The target was a bacterial ATP synthase F1 complex delta/epsilon subunit N-terminal domain-containing protein.

Target sequence: MRVSVISAERSVFDGEAESVVAPAYDGLVGILPRHAPFMTLLGEGIVRIRKSGTGEVTTRLEVKGGFLQVASNVVRIVARSARPADA

Starting nanobody sequence: EVQLVESGGGLVQAGGSLRLSCAASGFTYDLYIMGWYRQAPGKQRVVVASIDPFGTTRYSNSVKGRFTISRDNAKNTVYLQMNSLKPEDTAVYYCAKHVIEKDGDDLELKDYWGQGTQVTVSS

Backbone model:
């Protein structure tokens, strides 16, 4: 599953992942490969990305607002702001 | 140019119902979400309902089971049916269109807002 996170027109993450957990405005949403298409607004919270082949969360991004799109086994996040979390 | 015009607000007694409408005009993009927001006095504007191009609806916990968002693509209009209204639902309600534009390989976020319509729920 390809995951792309963009903030301020800059790529913050781009890579393969086995799961993504993101803070939708109505609660956490989990995305696994071949998830059905949808879009949602993001609230504030941590995007957690589990990289393929490792079995562990490899990337945590603090986001404040934005969009999440799932289509064709691609997760696209366009965040209003994003920064590494829990440095 | 995208333009959004809300209507249907007003004064209603607790337990009552209202239906808000949002007529949209202007250019349409492939990637967008329509949403209803509200802003109570002294508070931040917050989303209460959204609908995506695939027909998936989502709701804030404060309105689940009471509010329903729907869309009529032929009229380019989005609706918010508000049932079992409470005094805490009193706010200015805004329709919004959130667009993700392609710019070559990049994605850009654009937001369009209506002027707002007042909903007042009396006890």
């Amino acid at each position: 599953m390809r995951v792309s996170v963009i903030s301020a027109e800059r790529s913050v993450f781009d890579g393969e992942a086995e799961s993504v957990v993101a803070p939708a405005y109505d609660g956490l949403v989990g995305i696994l490969p071949r998830h059905a298409p949808f879009m949602t607004l993001l609230g504030e919270g941590i995007v957690r990305i589990r990289k393929s082949g490792t079995g562990e969360v490899t990337t945590r991004l603090e986001v404040k607002g934005g969009f999440l799109q799932v289509a064709s086994n691609v997760v696209r996040i366009v965040a209003r702001s994003a920064r590494p979390a829990d440095a | 140019e995208v333009q959004l015009v809300e209507s249907g607000g007003g004064l209603v007694q607790a337990g009552g119902s209202l239906r808000l409408s949002c007529a949209a005009s202007g250019f349409t993009y492939d990637l967008y979400i329509m949403g209803w927001y509200r802003q109570a006095p002294g508070k931040q504007r917050v989303v209460v309902a959204s609908i995506d191009p695939f027909g998936t609806t989502r709701y804030s916990n404060s309105v689940k089971g009471r509010f329903t968002i729907s869309r009529d693509n032929a009229k380019n209009t989005v609706y918010l049916q508000m049932n079992s209204l409470k005094p805490e639902d009193t706010a200015v309600y805004y329709c919004a269109k959130h667009v993700i534009e392609k710019d070559g390989d990049d994605l850009e976020l654009k937001d369009y807002w209506g002027q707002g319509t007042q909903v007042t729920v009396s006890s």

All structures and outcomes described here were computed, by predicting each complex and assessing its interface, and none was measured.

The first design carried Arg58Leu in the binder's CDR2 (numbered sequentially along the chain) and ranked far worse than the start. Arg58 had formed a salt bridge with target Asp26, a hydrogen bond to Thr40 and a backbone hydrogen bond to Tyr25, while resting against all three. Leucine has neither the charge nor the side-chain donors of arginine, which probably mattered, although the variant could not be placed reliably on the target.

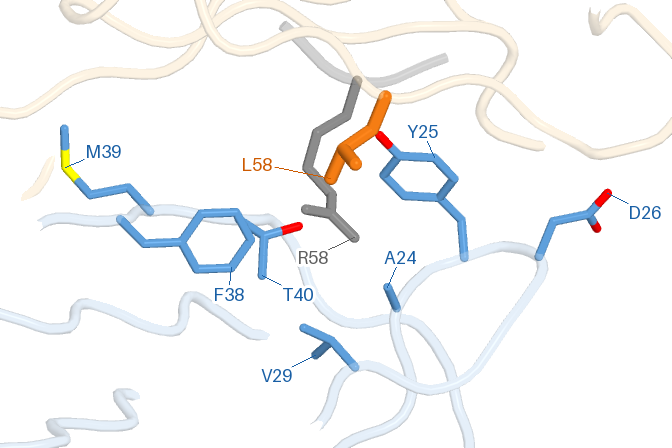
Binder Arg58Leu beside target Tyr25, Asp26 and Thr40, with the old side chain in gray, the new one in orange and target residues in blue. The close-ups each come from a single predicted structure, whose polar contacts are dashed; a bond that most other predictions lack is treated as absent in the text.

Arg58Phe also came out far behind the start in the prediction. An aromatic ring might in principle lie against target Tyr25, but it could not replace the polar bonds to Asp26 and Thr40, and no dependable binding geometry emerged.

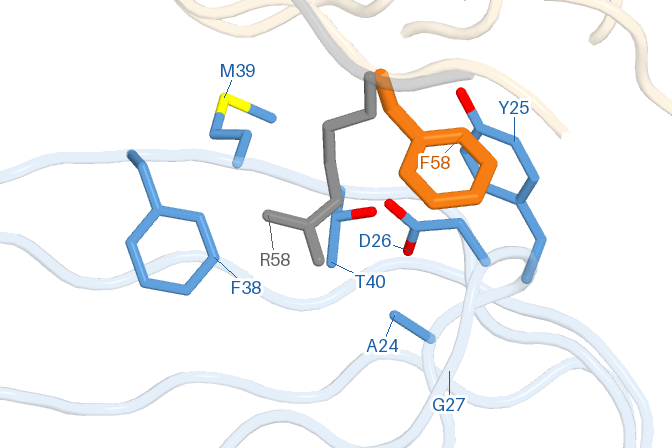
Binder Arg58Phe, overlaid on the earlier pose, near target Tyr25, Asp26 and Thr40.

With Arg58Asn, the design again ranked far worse. Asparagine can donate hydrogen bonds, but it is short and neutral. The modelled complex was too uncertain to read, though the result suggested that polarity could not stand in for the reach and charge of arginine beside target Asp26.

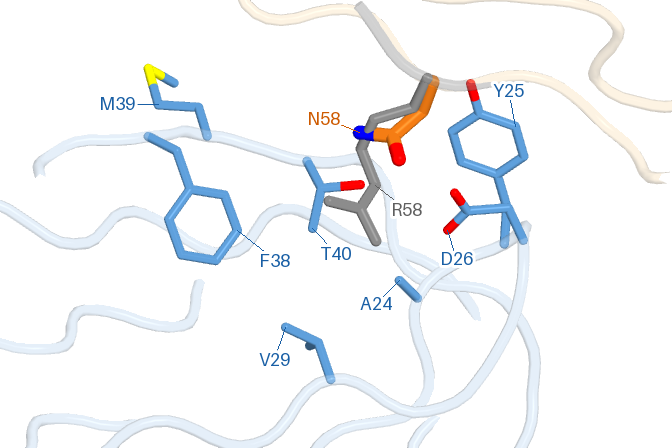
Binder Arg58Asn, overlaid on the earlier pose, with target Tyr25, Asp26 and Thr40.

In CDR3, Leu107Asp fell far behind the starting design. Binder Leu107 had only grazed target Ile6, Arg76 and Val78, so its contacts hardly explained so large a loss, and the variant had no trustworthy placement. A carboxylate may have been costly beside the two aliphatic residues, even with an arginine nearby, or it may have altered the loop's shape.

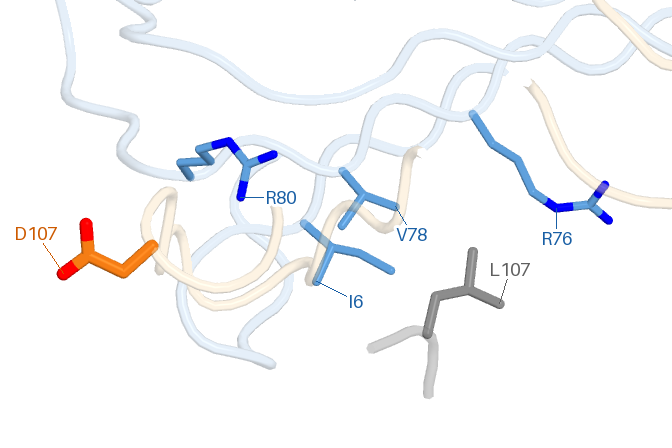
Binder Leu107Asp, overlaid on the earlier pose, near target Ile6, Arg76 and Val78.

The CDR2 substitution Ser50Val ranked far worse, leaving the start as the best design so far. Binder Ser50 had sat against target Tyr25 and hydrogen-bonded to it through both backbone and side chain. Valine removed the hydroxyl and added branched bulk, either of which could have disturbed this pairing. The prediction gave no clear arrangement from which to tell.

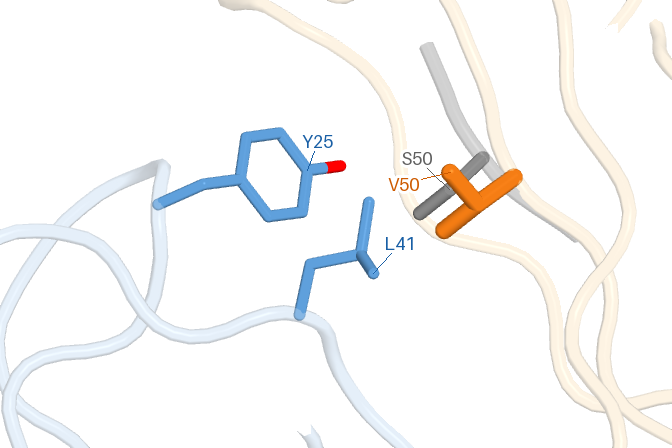
Binder Ser50Val with target Tyr25 and Leu41.

Ile100Leu, in CDR3, came out ahead in the prediction and was carried forward. Isoleucine had touched target Phe67, whereas leucine kept that contact and also reached Val78. Moving the branch one carbon further from the backbone apparently let a side chain of the same size cover these hydrophobic strand residues more fully.

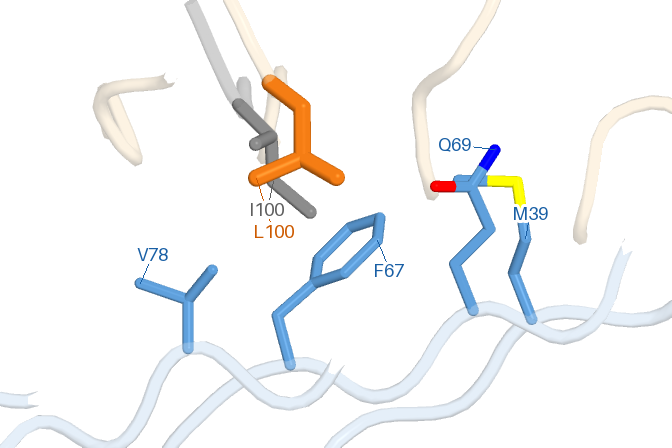
Binder Ile100Leu beside target Phe67 and Val78.

Adding Asp103Arg in the same loop improved the ranking and gave a new best design so far. The aspartate had made no consistent contact with the target, while the arginine formed a salt bridge with target Glu9. Reversing the charge plausibly helped an acidic stretch of CDR3 approach an acidic target loop.

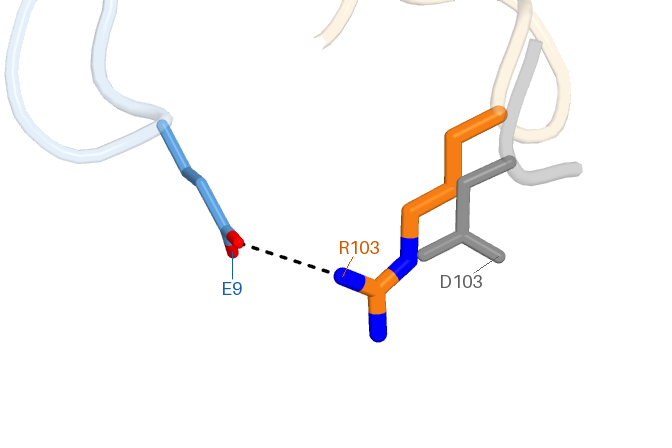
Binder Asp103Arg with target Glu9.

On this background, Asp52Phe in CDR2 ranked far worse. Binder Asp52 lay against target Met39 and, in the starting model, had also hydrogen-bonded to its backbone. Phenylalanine often suits a methionine neighbour, but here the ring may have lacked room, and it could not accept that hydrogen bond. The variant's position on the target remained unresolved.

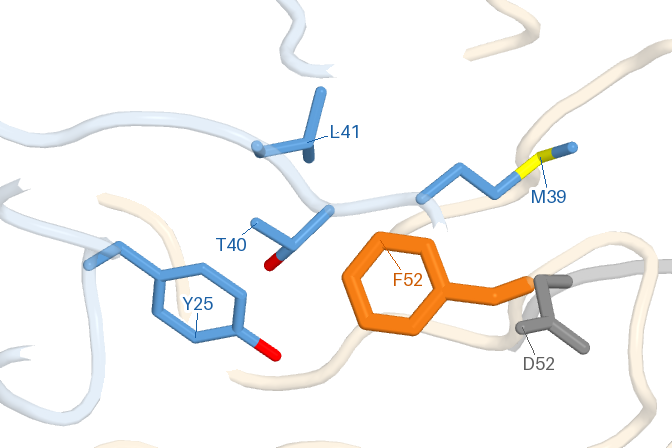
Binder Asp52Phe, overlaid on the earlier pose, near target Met39, Thr40 and Leu41.

Asp111Glu, in CDR3, came out behind the best design so far. Both acids formed a salt bridge with target Arg80, but in the variant, binder Leu109 lost its contacts with target Gly66 and Arg80, and binder Leu31 no longer met target Gln69. The extra methylene seemed to preserve the charge pair at the expense of packing elsewhere.

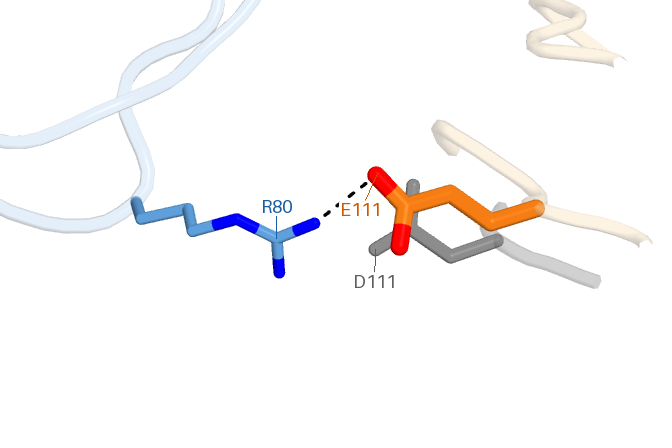
Binder Asp111Glu with target Arg80.

The design with His98Leu, also in CDR3, ranked worse. Leucine touched target Leu41 and Phe67 just as histidine had, and the binder's framework residues Tyr37 and Val47 gained contacts with Leu41. The contacts therefore did not explain the decline, though the flat shape or polarity of the histidine ring may have mattered.

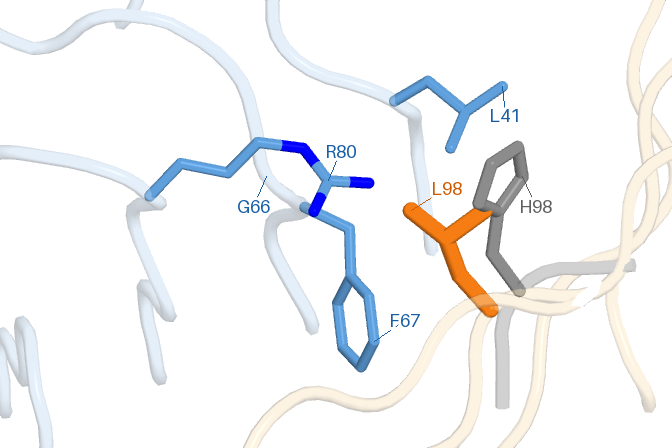
Binder His98Leu beside target Leu41 and Phe67.

Ser50Phe put the design far behind in the prediction. The serine's hydrogen bonds and packing with target Tyr25 disappeared, and the phenylalanine settled against Met39 and Leu41 as the binder shifted. Binder Leu31 now reached target Phe67 and Arg76, and binder Asp52 hydrogen-bonded to target Gln69, but binder Ile33 and Pro53 parted from target Thr40 and Met39, respectively. Together with Ser50Val, this suggested that the site beside Tyr25 needed a small hydrogen-bonding residue.

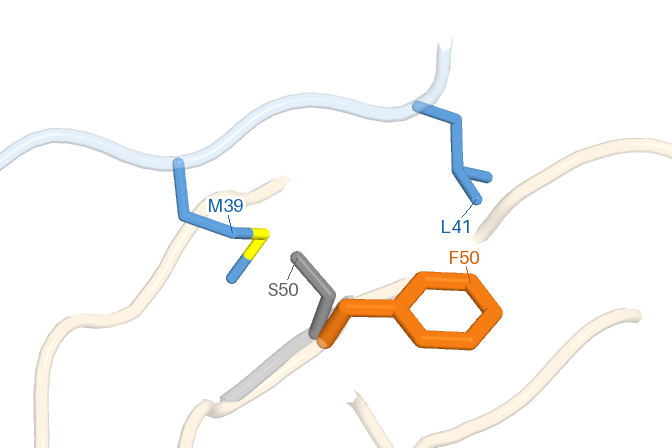
Binder Ser50Phe near target Met39 and Leu41, with the old binder overlaid on the new pose.

Arg58Met ranked far worse than the best design so far. The arginine had retained its bonds to target Tyr25, Asp26 and Thr40 and here also touched Phe38, whereas the methionine variant yielded no reliable complex. Because methionine is long and flexible, length alone appeared insufficient at this position.

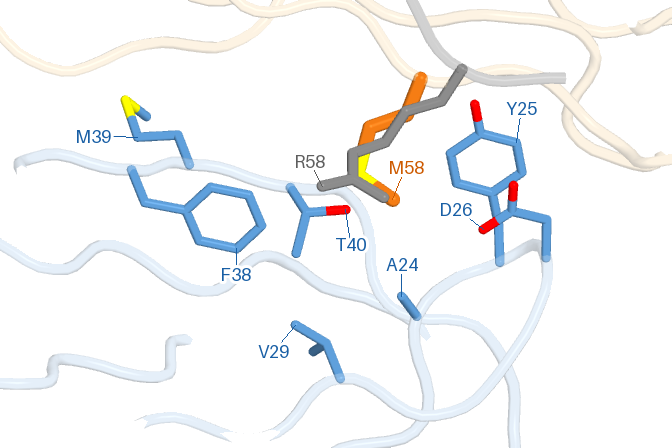
Binder Arg58Met with target Tyr25, Asp26, Phe38 and Thr40.

Asp106Thr, in CDR3, ranked better and was kept alongside Ile100Leu and Asp103Arg. Where the aspartate had lacked a stable partner, threonine rested against target Glu9, and neighbouring binder Leu107 gained packing with target Val78. Removing a negative charge probably allowed this part of the loop to sit closer to Glu9.

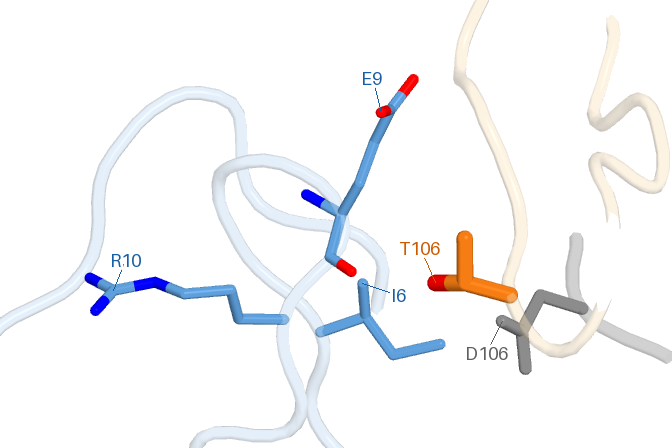
Binder Asp106Thr near target Ile6, Glu9 and Arg10.

The CDR2 substitution Phe54Tyr came out ahead and joined the best design so far. Phenylalanine had contacted target Pro37 and Met39, and tyrosine kept both while adding Phe38, a contact phenylalanine had also made in the starting model. No hydrogen bond to the target was seen for the new hydroxyl, so the gain may have reflected a better-seated ring.

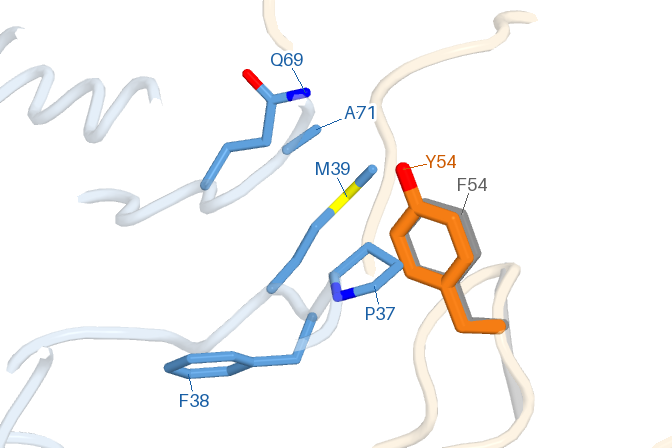
Binder Phe54Tyr beside target Pro37, Phe38 and Met39.

Arg58Met was then made again, with Thr106 and Tyr54 present, and ranked far worse. This time the complex could be interpreted. Methionine kept the backbone hydrogen bond to target Tyr25 and lay against Tyr25, Phe38 and Thr40, but the salt bridge to Asp26 and the hydrogen bond to Thr40 were gone. This pointed to arginine's charged tip, absent from every replacement tried, as the important feature.

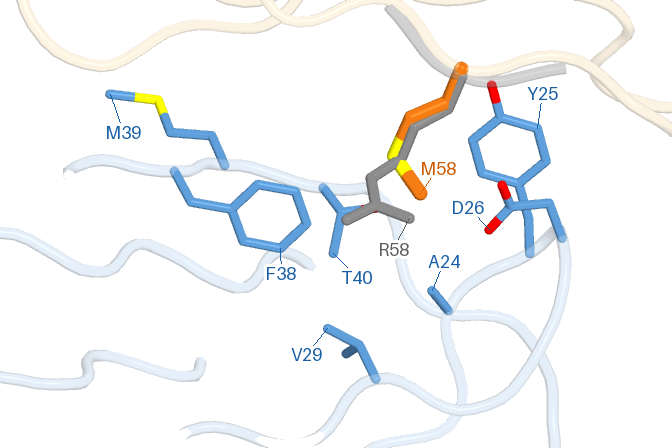
Binder Arg58Met among target Tyr25, Asp26, Phe38 and Thr40.

In CDR1, Ile33Leu came out behind in the prediction and was not retained. Both isomers contacted target Met39, Thr40, Leu41 and Phe67, and binder Leu31 and Val47 even gained contacts with target Met39 and Leu41, respectively. These changes did not account for the loss, although isoleucine's branching may have fitted the surface more closely.

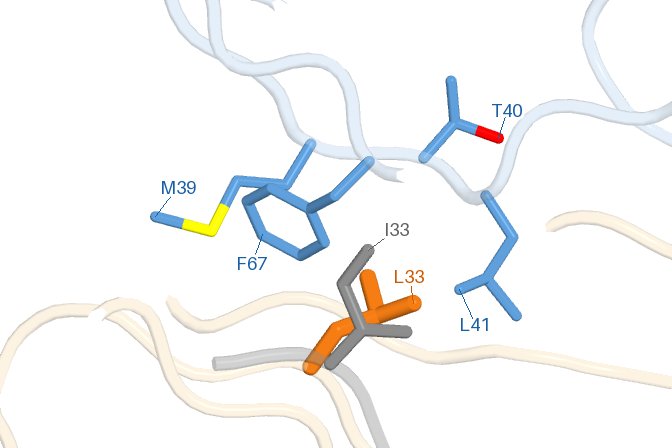
Binder Ile33Leu with target Met39, Thr40, Leu41 and Phe67.

The best design overall combined Ile100Leu, Asp103Arg, Asp106Thr and Phe54Tyr. It ranked far better than the start, and its interface was predicted with confidence.

Final nanobody sequence: EVQLVESGGGLVQAGGSLRLSCAASGFTYDLYIMGWYRQAPGKQRVVVASIDPYGTTRYSNSVKGRFTISRDNAKNTVYLQMNSLKPEDTAVYYCAKHVLEKRGDTLELKDYWGQGTQVTVSS

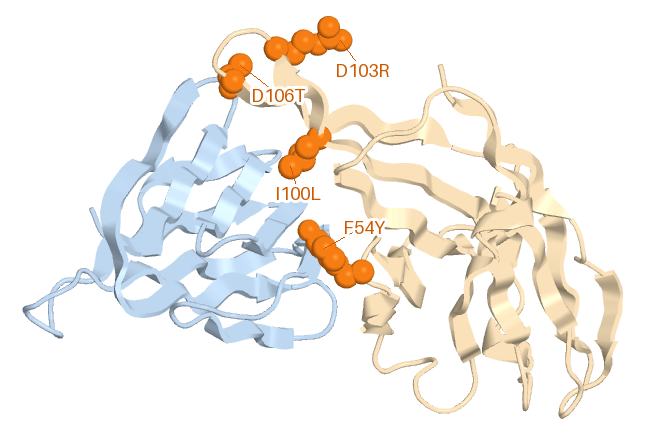
The final complex, with the target in pale blue, the binder in pale orange and the side chains that differ from the start as orange spheres.

Taken together, the predictions favored a binder anchored through CDR2 to target Tyr25, Asp26 and Thr40. This called for arginine at binder position 58 and a small, hydrogen-bonding serine at 50. Around target Met39, they preferred aspartate to a bulky ring at binder position 52, and tyrosine to phenylalanine at 54. On the hydrophobic strand surface of target Met39, Leu41, Phe67 and Val78, exact shape appeared to matter, with isoleucine favored at binder position 33, histidine at 98, and leucine at 100 and 107.

Near target Glu9, the predictions favored a less acidic CDR3, with threonine at 106 and arginine at 103, although the latter's salt bridge was not among the final model's contacts. Opposite target Arg80, they preferred the shorter acid, aspartate, at binder position 111. The changes to avoid, for predicted binding, were above all removing the charge at 58, adding hydrophobic bulk at 50 or 52, and placing an acid at 107. Even conservative substitutions that kept their own target contacts, as at 33 and 111, could rank worse.